The target is a rhodanese domain-containing protein from Psychroflexus.

Target sequence: MEILKNKILKPFVNISIASFLLVSCNFGNSQIEIVTSDEMEYLILADSVQLIDVRSFEDFQNKHIKGAQSIVFDSDFEENIQLLDKTKPVAVYCRTGRRSKECSQILKDQGFTKIYELKGGLEKWEYQDLLIESNTDVEN

Starting minibinder sequence: SAEILAQLDMYARKKAQARADFMALRAEIKQLRRQGRITEQEEEELLRFLLDAYHGYQMQASRIMERLREQLAQQ

Modelled complex:
Amino acid sequence: MEILKNKILKPFVNISIASFLLVSCNFGNSQIEIVTSDEMEYLILADSVQLIDVRSFEDFQNKHIKGAQSIVFDSDFEENIQLLDKTKPVAVYCRTGRRSKECSQILKDQGFTKIYELKGGLEKWEYQDLLIESNTDVEN
Amino acid sequence: SAEILAQLDMYARKKAQARADFMALRAEIKQLRRQGRITEQEEEELLRFLLDAYHGYQMQASRIMERLREQLAQQ
Repeated sequence: MEILKNKILKPFVNISIASFLLVSCNFGNSQIEIVTSDEMEYLILADSVQLIDVRSFEDFQNKHIKGAQSIVFDSDFEENIQLLDKTKPVAVYCRTGRRSKECSQILKDQGFTKIYELKGGLEKWEYQDLLIESNTDVEN
Repeated sequence: SAEILAQLDMYARKKAQARADFMALRAEIKQLRRQGRITEQEEEELLRFLLDAYHGYQMQASRIMERLREQLAQQ
């Protein structure tokens, strides 16, 4: 275990000492928190969030983040989010991040205790290996 | 400005390398589990340890790059 842990750490220790001190607190205390691609990737890989895609179902089918649930931001949104566990964090994204603010406010008003918004939406998502694409199946 | 742009490029390359190293180390841990050389509990511990180390590195690099972009914008 110790030998393996040392092997794991080796690639990740060569950053400046000043930058090392800046990593101590990554997430704030606010009920709604805007997060970067790096922060959202962590939340997804750690299995720490209920990830929702609030874009149209067609956009979801074409391309979405792995593990996302499709919960479209439409007239049924408030009803459909009741299927989520309100005691667990929810991460929300849309195409550009603009509509996610409205979705986050509704989630907060409906009693969700921690909400993460993806900054810049799917358009600014940095991790292509976490994208699910199926537009080849939509041809015709 | 040329110096700031060079530093942005350097940190972008560091982030890309760190992600490649993360993917390779994750695959190695999963292989040890398939070979029966570590237990399921040991795999979970190592994968969590790897994720935390990788994420700390990526966050730090991203914060440096953001400050460099701010410096560039002030020029």

All structures and binding effects here are computed estimates, and only experiments could confirm them.

The first mutant changes binder isoleucine 29 to histidine and leucine 50 to phenylalanine. Ile29 grazes target Ile8, while Leu50 rests against target Ile8 and Phe12. The mutant is less likely to bind than the starting design, by the model, and has no reliable placement. The larger rings may crowd this hydrophobic patch. The starting sequence remains the working design.

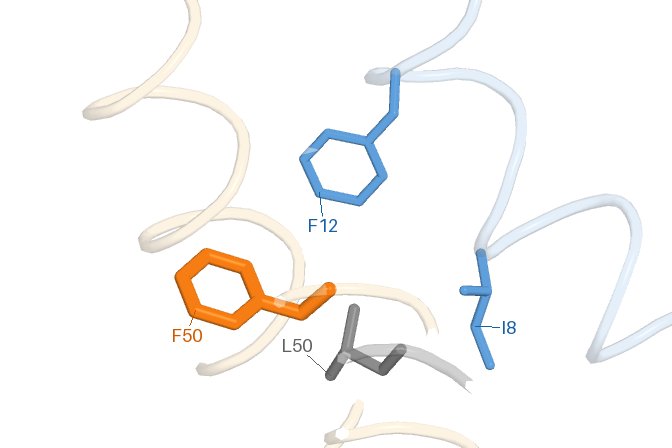
Binder leucine 50 to phenylalanine, overlaid on the earlier pose near target Ile8 and Phe12, with the old side chain gray, the new one orange and target residues blue. The close-ups each come from a single predicted structure, whose polar contacts are dashed; some don't hold up in repeat predictions, and the text doesn't count them.

On the binder's first helix, aspartate 21 goes to arginine and glutamate 28 to leucine. Asp21 lies against target Pro11, and Glu28 forms a salt bridge with target Lys7. By the score, the mutant is about level with the working design, which stays. Arg21 reaches target Phe12, Leu28 finds no lasting partner, and binder Ala18 and Tyr54 lose Phe12. The salt bridge may be dispensable, or its loss may be offset.

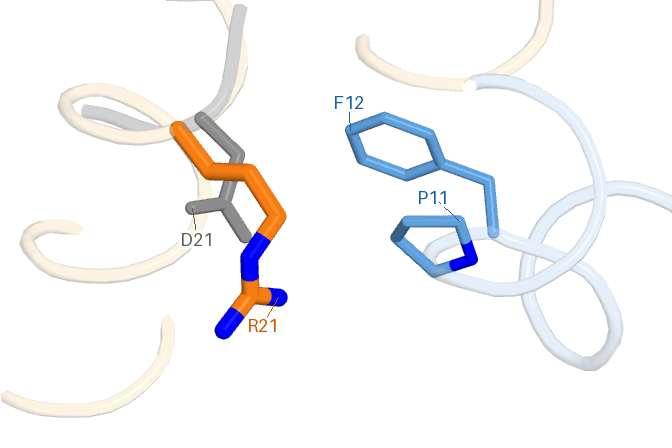
Binder aspartate 21 to arginine, with target Pro11 and Phe12.

Another mutant combines arginine 19 to glutamate, aspartate 21 to leucine and leucine 46 to glutamine. Binder Arg19 pairs with target Glu41 and Asp129 and leans on Tyr127. Binder Asp21 meets target Pro11, and binder Leu46 sits among target Met1, Leu4 and Ile8. The result is far inferior by the score, with no dependable pose. Glutamate would face like charges and glutamine would bring an amide into a greasy patch, so either could be responsible.

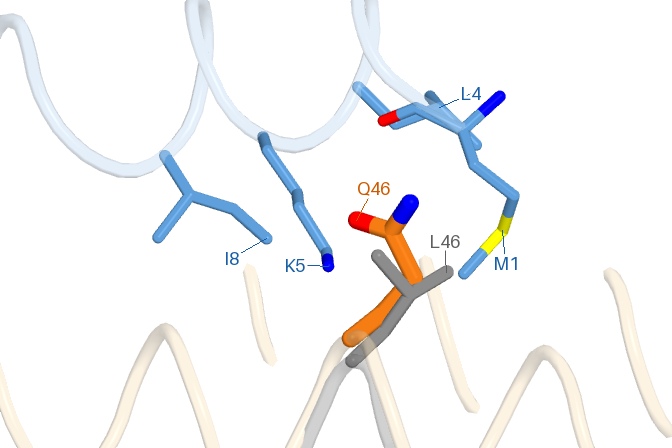
Binder leucine 46 to glutamine, overlaid on the earlier pose near target Met1, Leu4 and Ile8.

In the second helix, arginine 48 goes to glutamate and alanine 53 to proline. Binder Arg48 only brushes target Tyr42 and Ala46, whereas binder Ala53 fits against target Phe12. By the model, this mutant is less likely to bind, and its position is uncertain. Proline lacks a backbone amide hydrogen and may distort the helix beside Phe12.

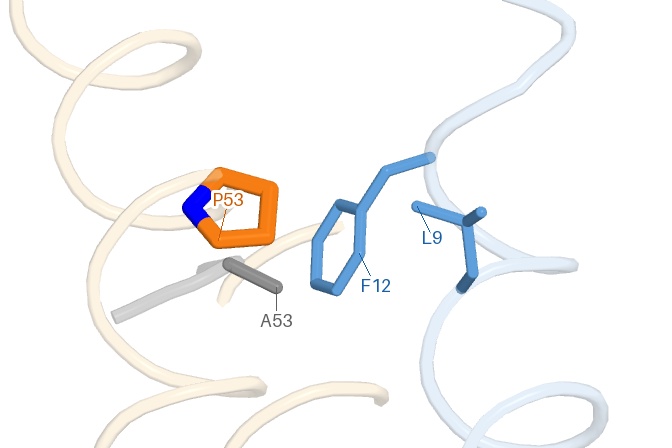
Binder alanine 53 to proline, with target Leu9 and Phe12.

Phenylalanine 22 to valine comes paired with isoleucine 64 to lysine. Binder Phe22 contacts target Leu45, and binder Ile64 has no persistent partner. The pair is inferior by the score, and no convincing complex emerges. Valine may be too short to reach Leu45, and it is also a poorer helix former, though the lysine could contribute.

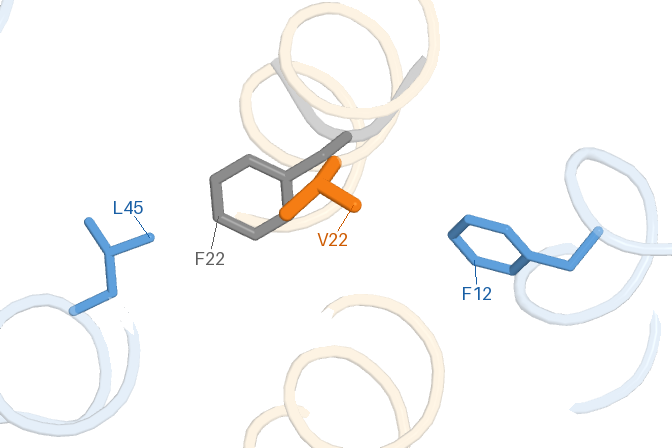
Binder phenylalanine 22 to valine, with target Phe12 and Leu45.

The next substitutions are arginine 19 to tryptophan, phenylalanine 49 to glutamate and leucine 51 to serine. Binder Arg19 holds target Glu41 and Asp129, binder Phe49 covers target Lys5, Ile8 and Leu9, and binder Leu51 nestles against target Tyr42, Leu45 and Ala46. This mutant is much less likely to bind, by the model, which cannot place it reliably. Losing the positive charge and hydrophobic cover on both target patches probably removes too much at once.

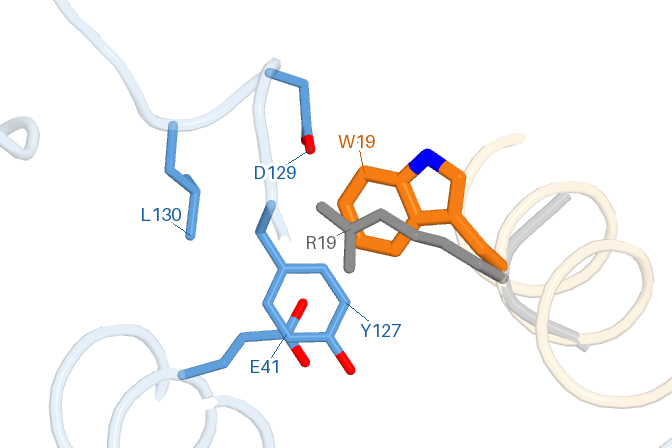
Binder arginine 19 to tryptophan, overlaid on the earlier pose near target Glu41, Tyr127 and Asp129.

Leucine 51 to tyrosine is tested with aspartate 52 to threonine and methionine 59 to arginine. Binder Leu51 occupies the target's Tyr42, Leu45 and Ala46 patch, binder Asp52 hydrogen bonds to that tyrosine, and binder Met59 lies along target Glu39. The score rates the combination far inferior, and its pose is unresolved. Tyrosine may fit poorly in leucine's place, and threonine may not preserve the hydrogen bond.

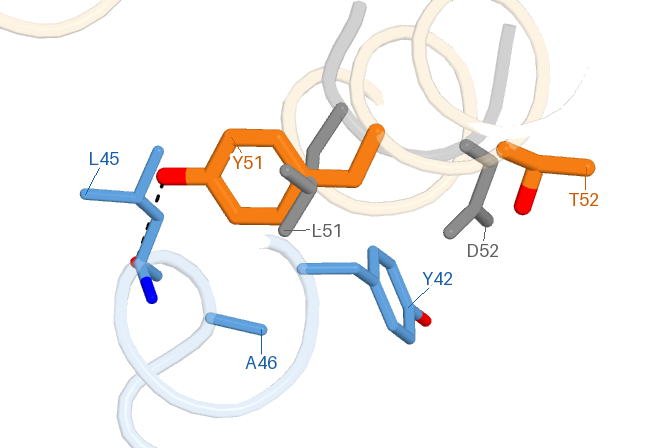
Binder leucine 51 to tyrosine and aspartate 52 to threonine, with target Tyr42, Leu45 and Ala46.

Another set changes leucine 50 to valine, tyrosine 54 to phenylalanine and histidine 55 to tyrosine. Binder Leu50 touches target Ile8 and Phe12. Binder Tyr54 touches target Phe12 and hydrogen bonds to Glu41, and binder His55 meets target Tyr42. By the model, the mutant is about as likely to bind as the working design, which is retained. Val50 only skims target Leu9 and Phe54 only skims Glu41, but Tyr55 spreads over target Val23, Glu39 and Tyr42. That broader contact may make up for the losses.

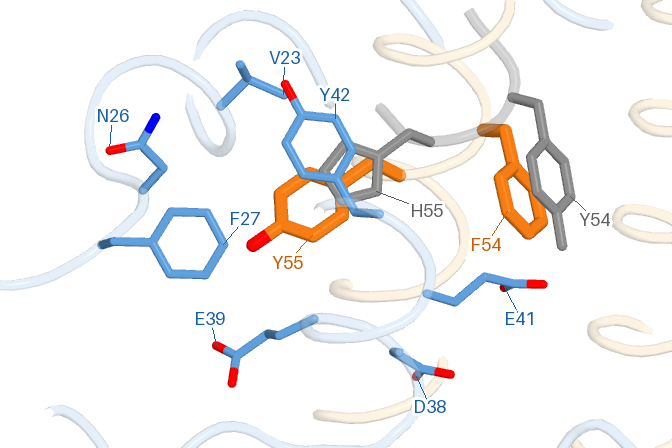
Binder histidine 55 to tyrosine and tyrosine 54 to phenylalanine, with target Val23, Glu39, Glu41 and Tyr42.

Phenylalanine 22 to tyrosine accompanies glutamate 45 to aspartate and arginine 63 to glutamate. Binder Phe22 rests on target Leu45, binder Glu45 grazes target Met1, and binder Arg63 makes no regular contact. This version is inferior by the score and lacks a trustworthy pose. Given the valine mutant too, position 22 may prefer a large, wholly nonpolar ring, although neither mutant isolates it.

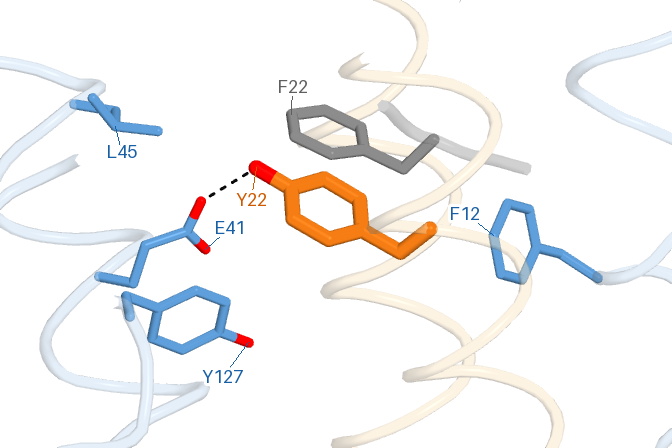
Binder phenylalanine 22 to tyrosine, with target Phe12, Glu41 and Leu45.

Next come tyrosine 54 to leucine, serine 62 to tyrosine and isoleucine 64 to histidine. Binder Tyr54 spans target Phe12 and Glu41, binder Ser62 hydrogen bonds to target Asp38, and binder Ile64 has no stable contact. The model finds the mutant less likely to bind and settles on no clear arrangement. Since phenylalanine was tolerated at 54, losing the ring may matter more than losing the hydroxyl. A bulky residue at 62 could also interfere.

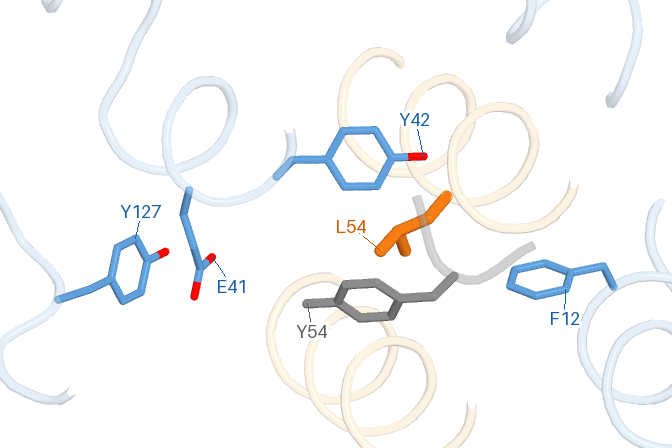
Binder tyrosine 54 to leucine, with target Phe12, Glu41 and Tyr42.

Histidine 55 to phenylalanine is paired with glycine 56 to aspartate. Binder His55 sits against target Tyr42, and binder Gly56 just reaches target Val23. The mutant is more likely to bind, by the model, and becomes the working design. The binder shifts, putting Phe55 against target Val35, Glu39, Leu43 and Tyr116, while Asp56 forms a salt bridge with target Lys114. Binder Lys15 trades target Asp38 and Glu126 for Glu33, and binder Arg19 releases target Glu41. Burial of the nonpolar ring, the new charge pair, or both could explain the gain.

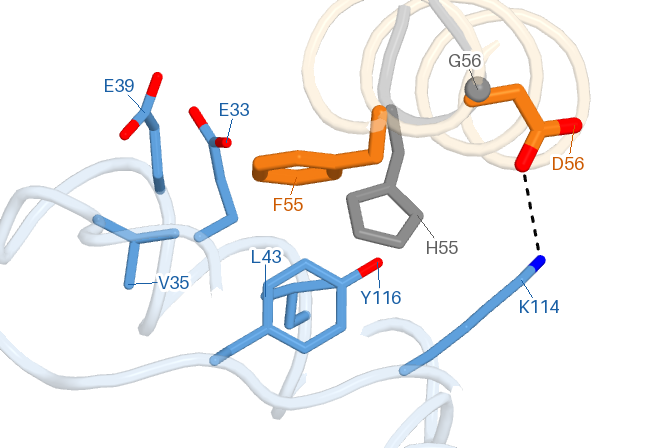
Binder histidine 55 to phenylalanine and glycine 56 to aspartate, with the old binder overlaid on the new pose near target Val35, Leu43, Lys114 and Tyr116.

On this background, aspartate 21 goes to leucine and glutamine 58 to methionine. Binder Asp21 adjoins target Pro11, and binder Gln58 brushes target Glu33. Against the working design, the mutant is inferior by the score. Leu21 contacts target Pro11 and Phe12, and Met58 lightly touches target Asp38 and Tyr127. The pose moves, restoring salt bridges from binder Lys15 to target Asp38 and binder Arg19 to target Glu41, but separating binder Phe22 from target Tyr42. These exchanges do not clearly explain the decline.

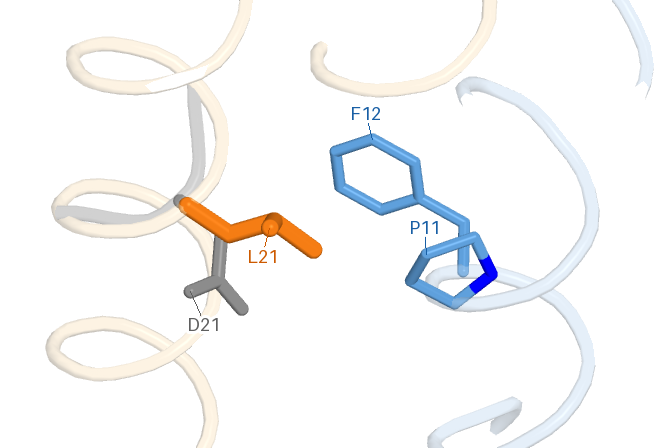
Binder aspartate 21 to leucine, with the old binder overlaid on the new pose near target Pro11 and Phe12.

Glutamine 58 to methionine is also tried with methionine 59 to lysine. Binder Gln58 is marginally in contact with target Glu33, while binder Met59 lies against target Gln31, Glu33, Lys114 and Tyr116. By the model, this pair is less likely to bind. The binder again moves, with Met58 on target Asp38 and Lys59 only grazing target Asn26, Phe27 and Glu39. Lysine appears to be a poor replacement for methionine's uncharged surface, even with acidic residues nearby.

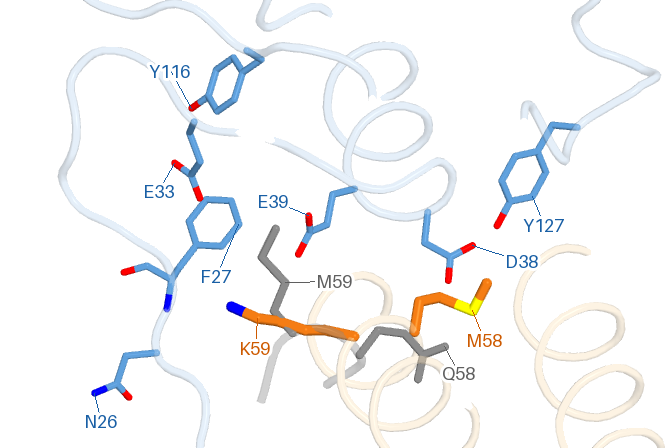
Binder methionine 59 to lysine and glutamine 58 to methionine, with target Asn26, Phe27, Asp38 and Glu39.

A further mutant carries isoleucine 29 to glutamate, leucine 46 to methionine and isoleucine 64 to histidine. Binder Leu46 is seated among target Met1, Leu4 and Ile8, while binder Ile29 and Ile64 skim target Ile8 and Val23, respectively. It proves far inferior by the score, with no credible placement. A charge near Ile8 may be costly, and flexible methionine may not reproduce leucine's fit.

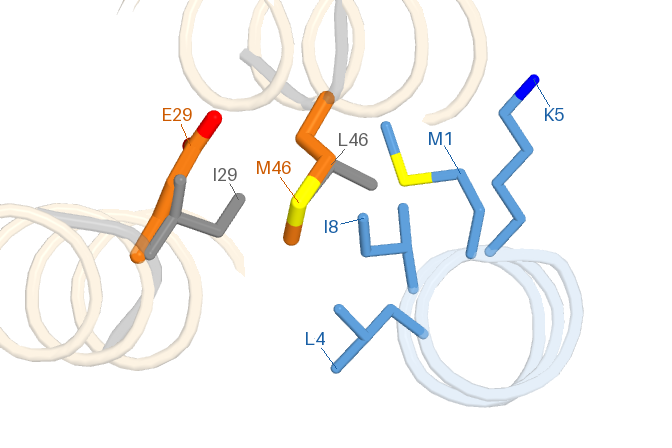
Binder leucine 46 to methionine and isoleucine 29 to glutamate, overlaid on the earlier pose near target Met1, Leu4 and Ile8.

Leucine 46 to lysine is combined with arginine 48 to tyrosine. Binder Leu46 touches target Met1, Leu4 and Ile8, and binder Arg48 now lies against target Ala46 and hydrogen bonds to its backbone. The mutant is less likely to bind, by the model. In a shifted pose, Lys46 keeps only Leu4, Tyr48 has no consistent partner, and binder Leu32 and Glu42 lose target Leu4 and Met1. The hold on the target's N-terminal helix seems to loosen, and the backbone hydrogen bond is gone too.

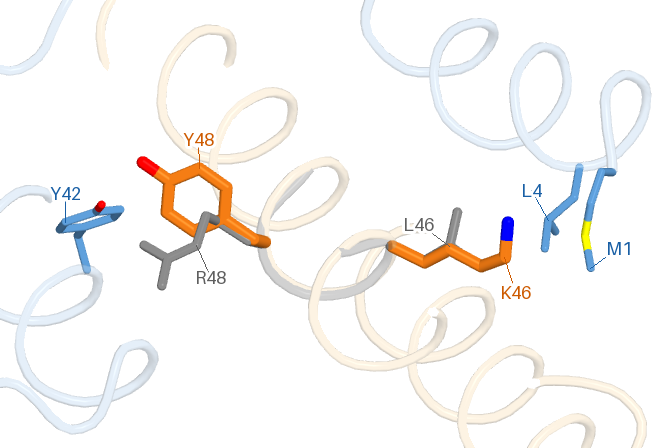
Binder leucine 46 to lysine and arginine 48 to tyrosine, with the old binder overlaid on the new pose near target Met1, Leu4 and Tyr42.

Methionine 23 to tyrosine joins leucine 50 to asparagine and glutamine 58 to methionine. Binder Met23 has no lasting target contact, binder Leu50 rests on target Ile8 and Phe12, and binder Gln58 grazes target Glu33. This mutant is far superior by the score and becomes the working design. Tyr23 hydrogen bonds to target Glu41, Asn50 retains Ile8, and Met58 brushes target Asp38 and Tyr127. As the pose shifts, binder Lys15 and Arg19 regain their salt bridges to target Asp38 and Glu41. Those bridges also returned in both earlier Met58 mutants, which lost ground, so Tyr23, Asn50 or their combination more plausibly makes the difference.

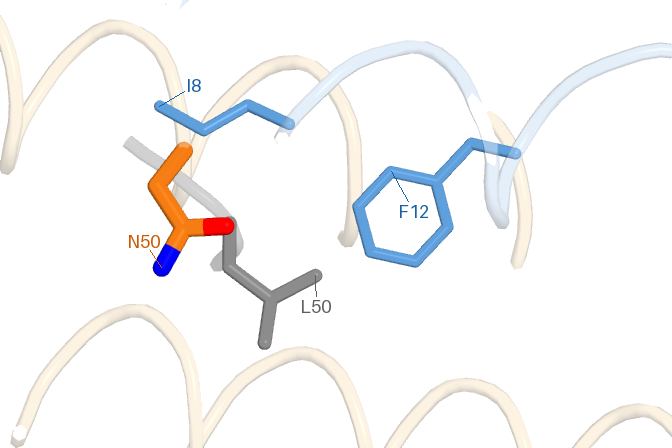
Binder leucine 50 to asparagine, with target Ile8 and Phe12.

From there, phenylalanine 55 goes to isoleucine and methionine 59 to lysine. Binder Phe55 now lies among target Asn26, Phe27, Glu39 and Tyr42, and binder Met59 runs along target Asp38 and Glu39. By the model, the mutant is far less likely to bind. Both new side chains contact only Tyr42, which binder Leu51 and Asp52 lose. Isoleucine probably cannot cover what an aromatic ring does, and lysine again forms no salt bridge.

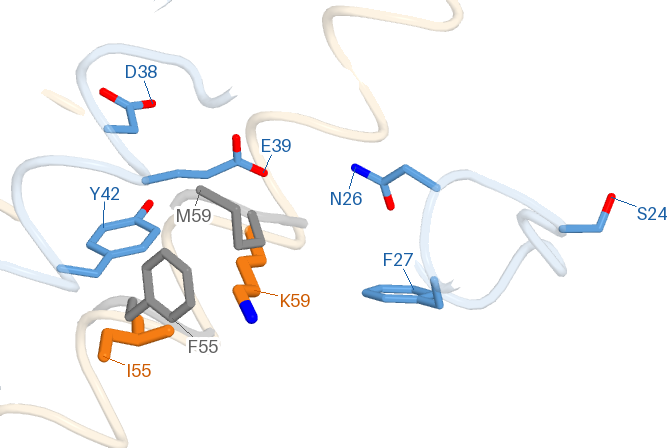
Binder phenylalanine 55 to isoleucine and methionine 59 to lysine, with target Asn26, Phe27, Asp38, Glu39 and Tyr42.

Another combination is leucine 46 to serine, asparagine 50 to glutamine and tyrosine 54 to histidine. Binder Leu46 meets target Met1 and Leu4, binder Asn50 meets target Ile8, and binder Tyr54 links target Phe12 and Glu41. The score puts it far below the working design, and its pose is undetermined. Serine and histidine offer less hydrophobic surface, which may weaken both sites, while glutamine's effect cannot be separated out.

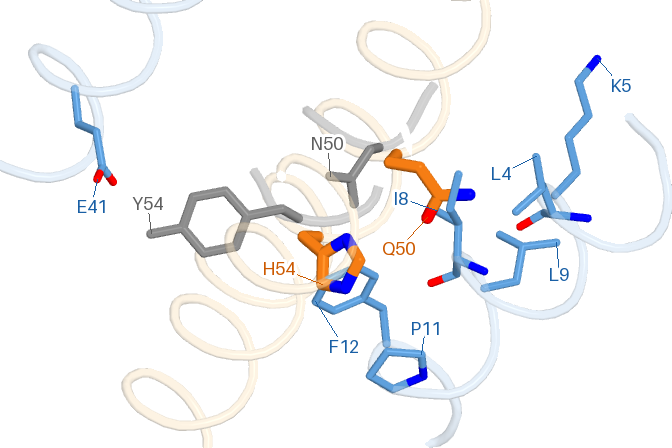
Binder tyrosine 54 to histidine and asparagine 50 to glutamine, overlaid on the earlier pose near target Ile8, Phe12 and Glu41.

Arginine 19 to glutamate is tested with leucine 51 to arginine and arginine 67 to asparagine. Binder Arg19 engages target Glu41, Tyr127 and Asp129, binder Leu51 contacts target Tyr42, Leu45 and Ala46, and binder Arg67 has no regular partner. The mutant is much less likely to bind, by the model, and cannot be positioned with confidence. Repulsion at 19 and a charge in the nonpolar patch at 51 are both plausible causes.

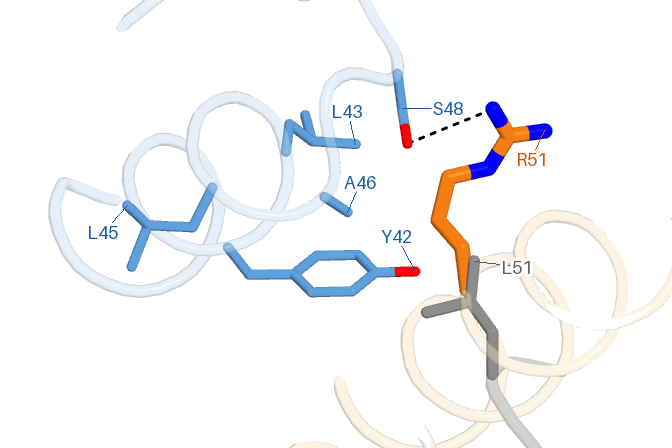
Binder leucine 51 to arginine, with target Tyr42, Leu45 and Ala46.

The best design overall carries methionine 23 to tyrosine, leucine 50 to asparagine, histidine 55 to phenylalanine, glycine 56 to aspartate and glutamine 58 to methionine. It is far superior to the start by the score, and its interface is predicted with confidence.

Final sequence: SAEILAQLDMYARKKAQARADFYALRAEIKQLRRQGRITEQEEEELLRFNLDAYFDYMMQASRIMERLREQLAQQ

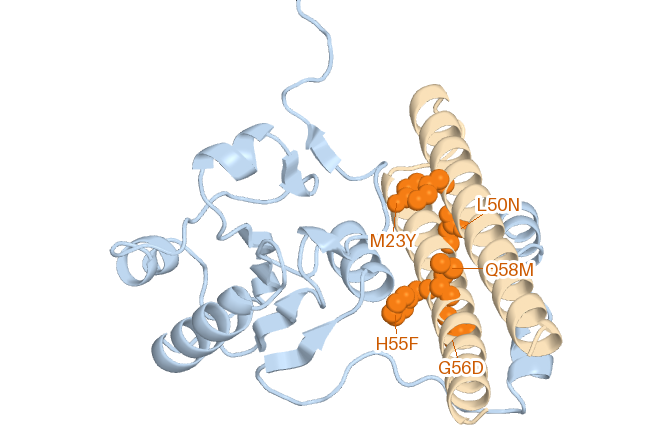
The final complex, with the target pale blue, the binder pale orange and side chains that differ from the start as orange spheres.

For this target, the predictions favor hydrophobic cover in two places. Binder Leu46 and Phe49 cover the target's N-terminal stretch from Met1 to Leu9, while binder Phe22 and Leu51 meet the patch around target Leu45. Large aromatic rings suit binder positions 54, near target Phe12 and Glu41, and 55, near target Tyr42. Uncharged methionine is favored at 59, and position 50 accommodates asparagine beside target Ile8.

The target's acidic residues call for positive charges and hydrogen bond donors: binder Lys15 and Ser62 for Asp38, binder Arg19 for Glu41 and Asp129, and binder Tyr23 and Tyr54 for Glu41. The predictions argue against replacing binder Arg19, Phe22, Leu46 or Leu51, putting a positive charge at 59, using aliphatic residues at 54 or 55, or placing proline in the second helix. Every substitution was tested alongside others, so these preferences are inferred from combinations.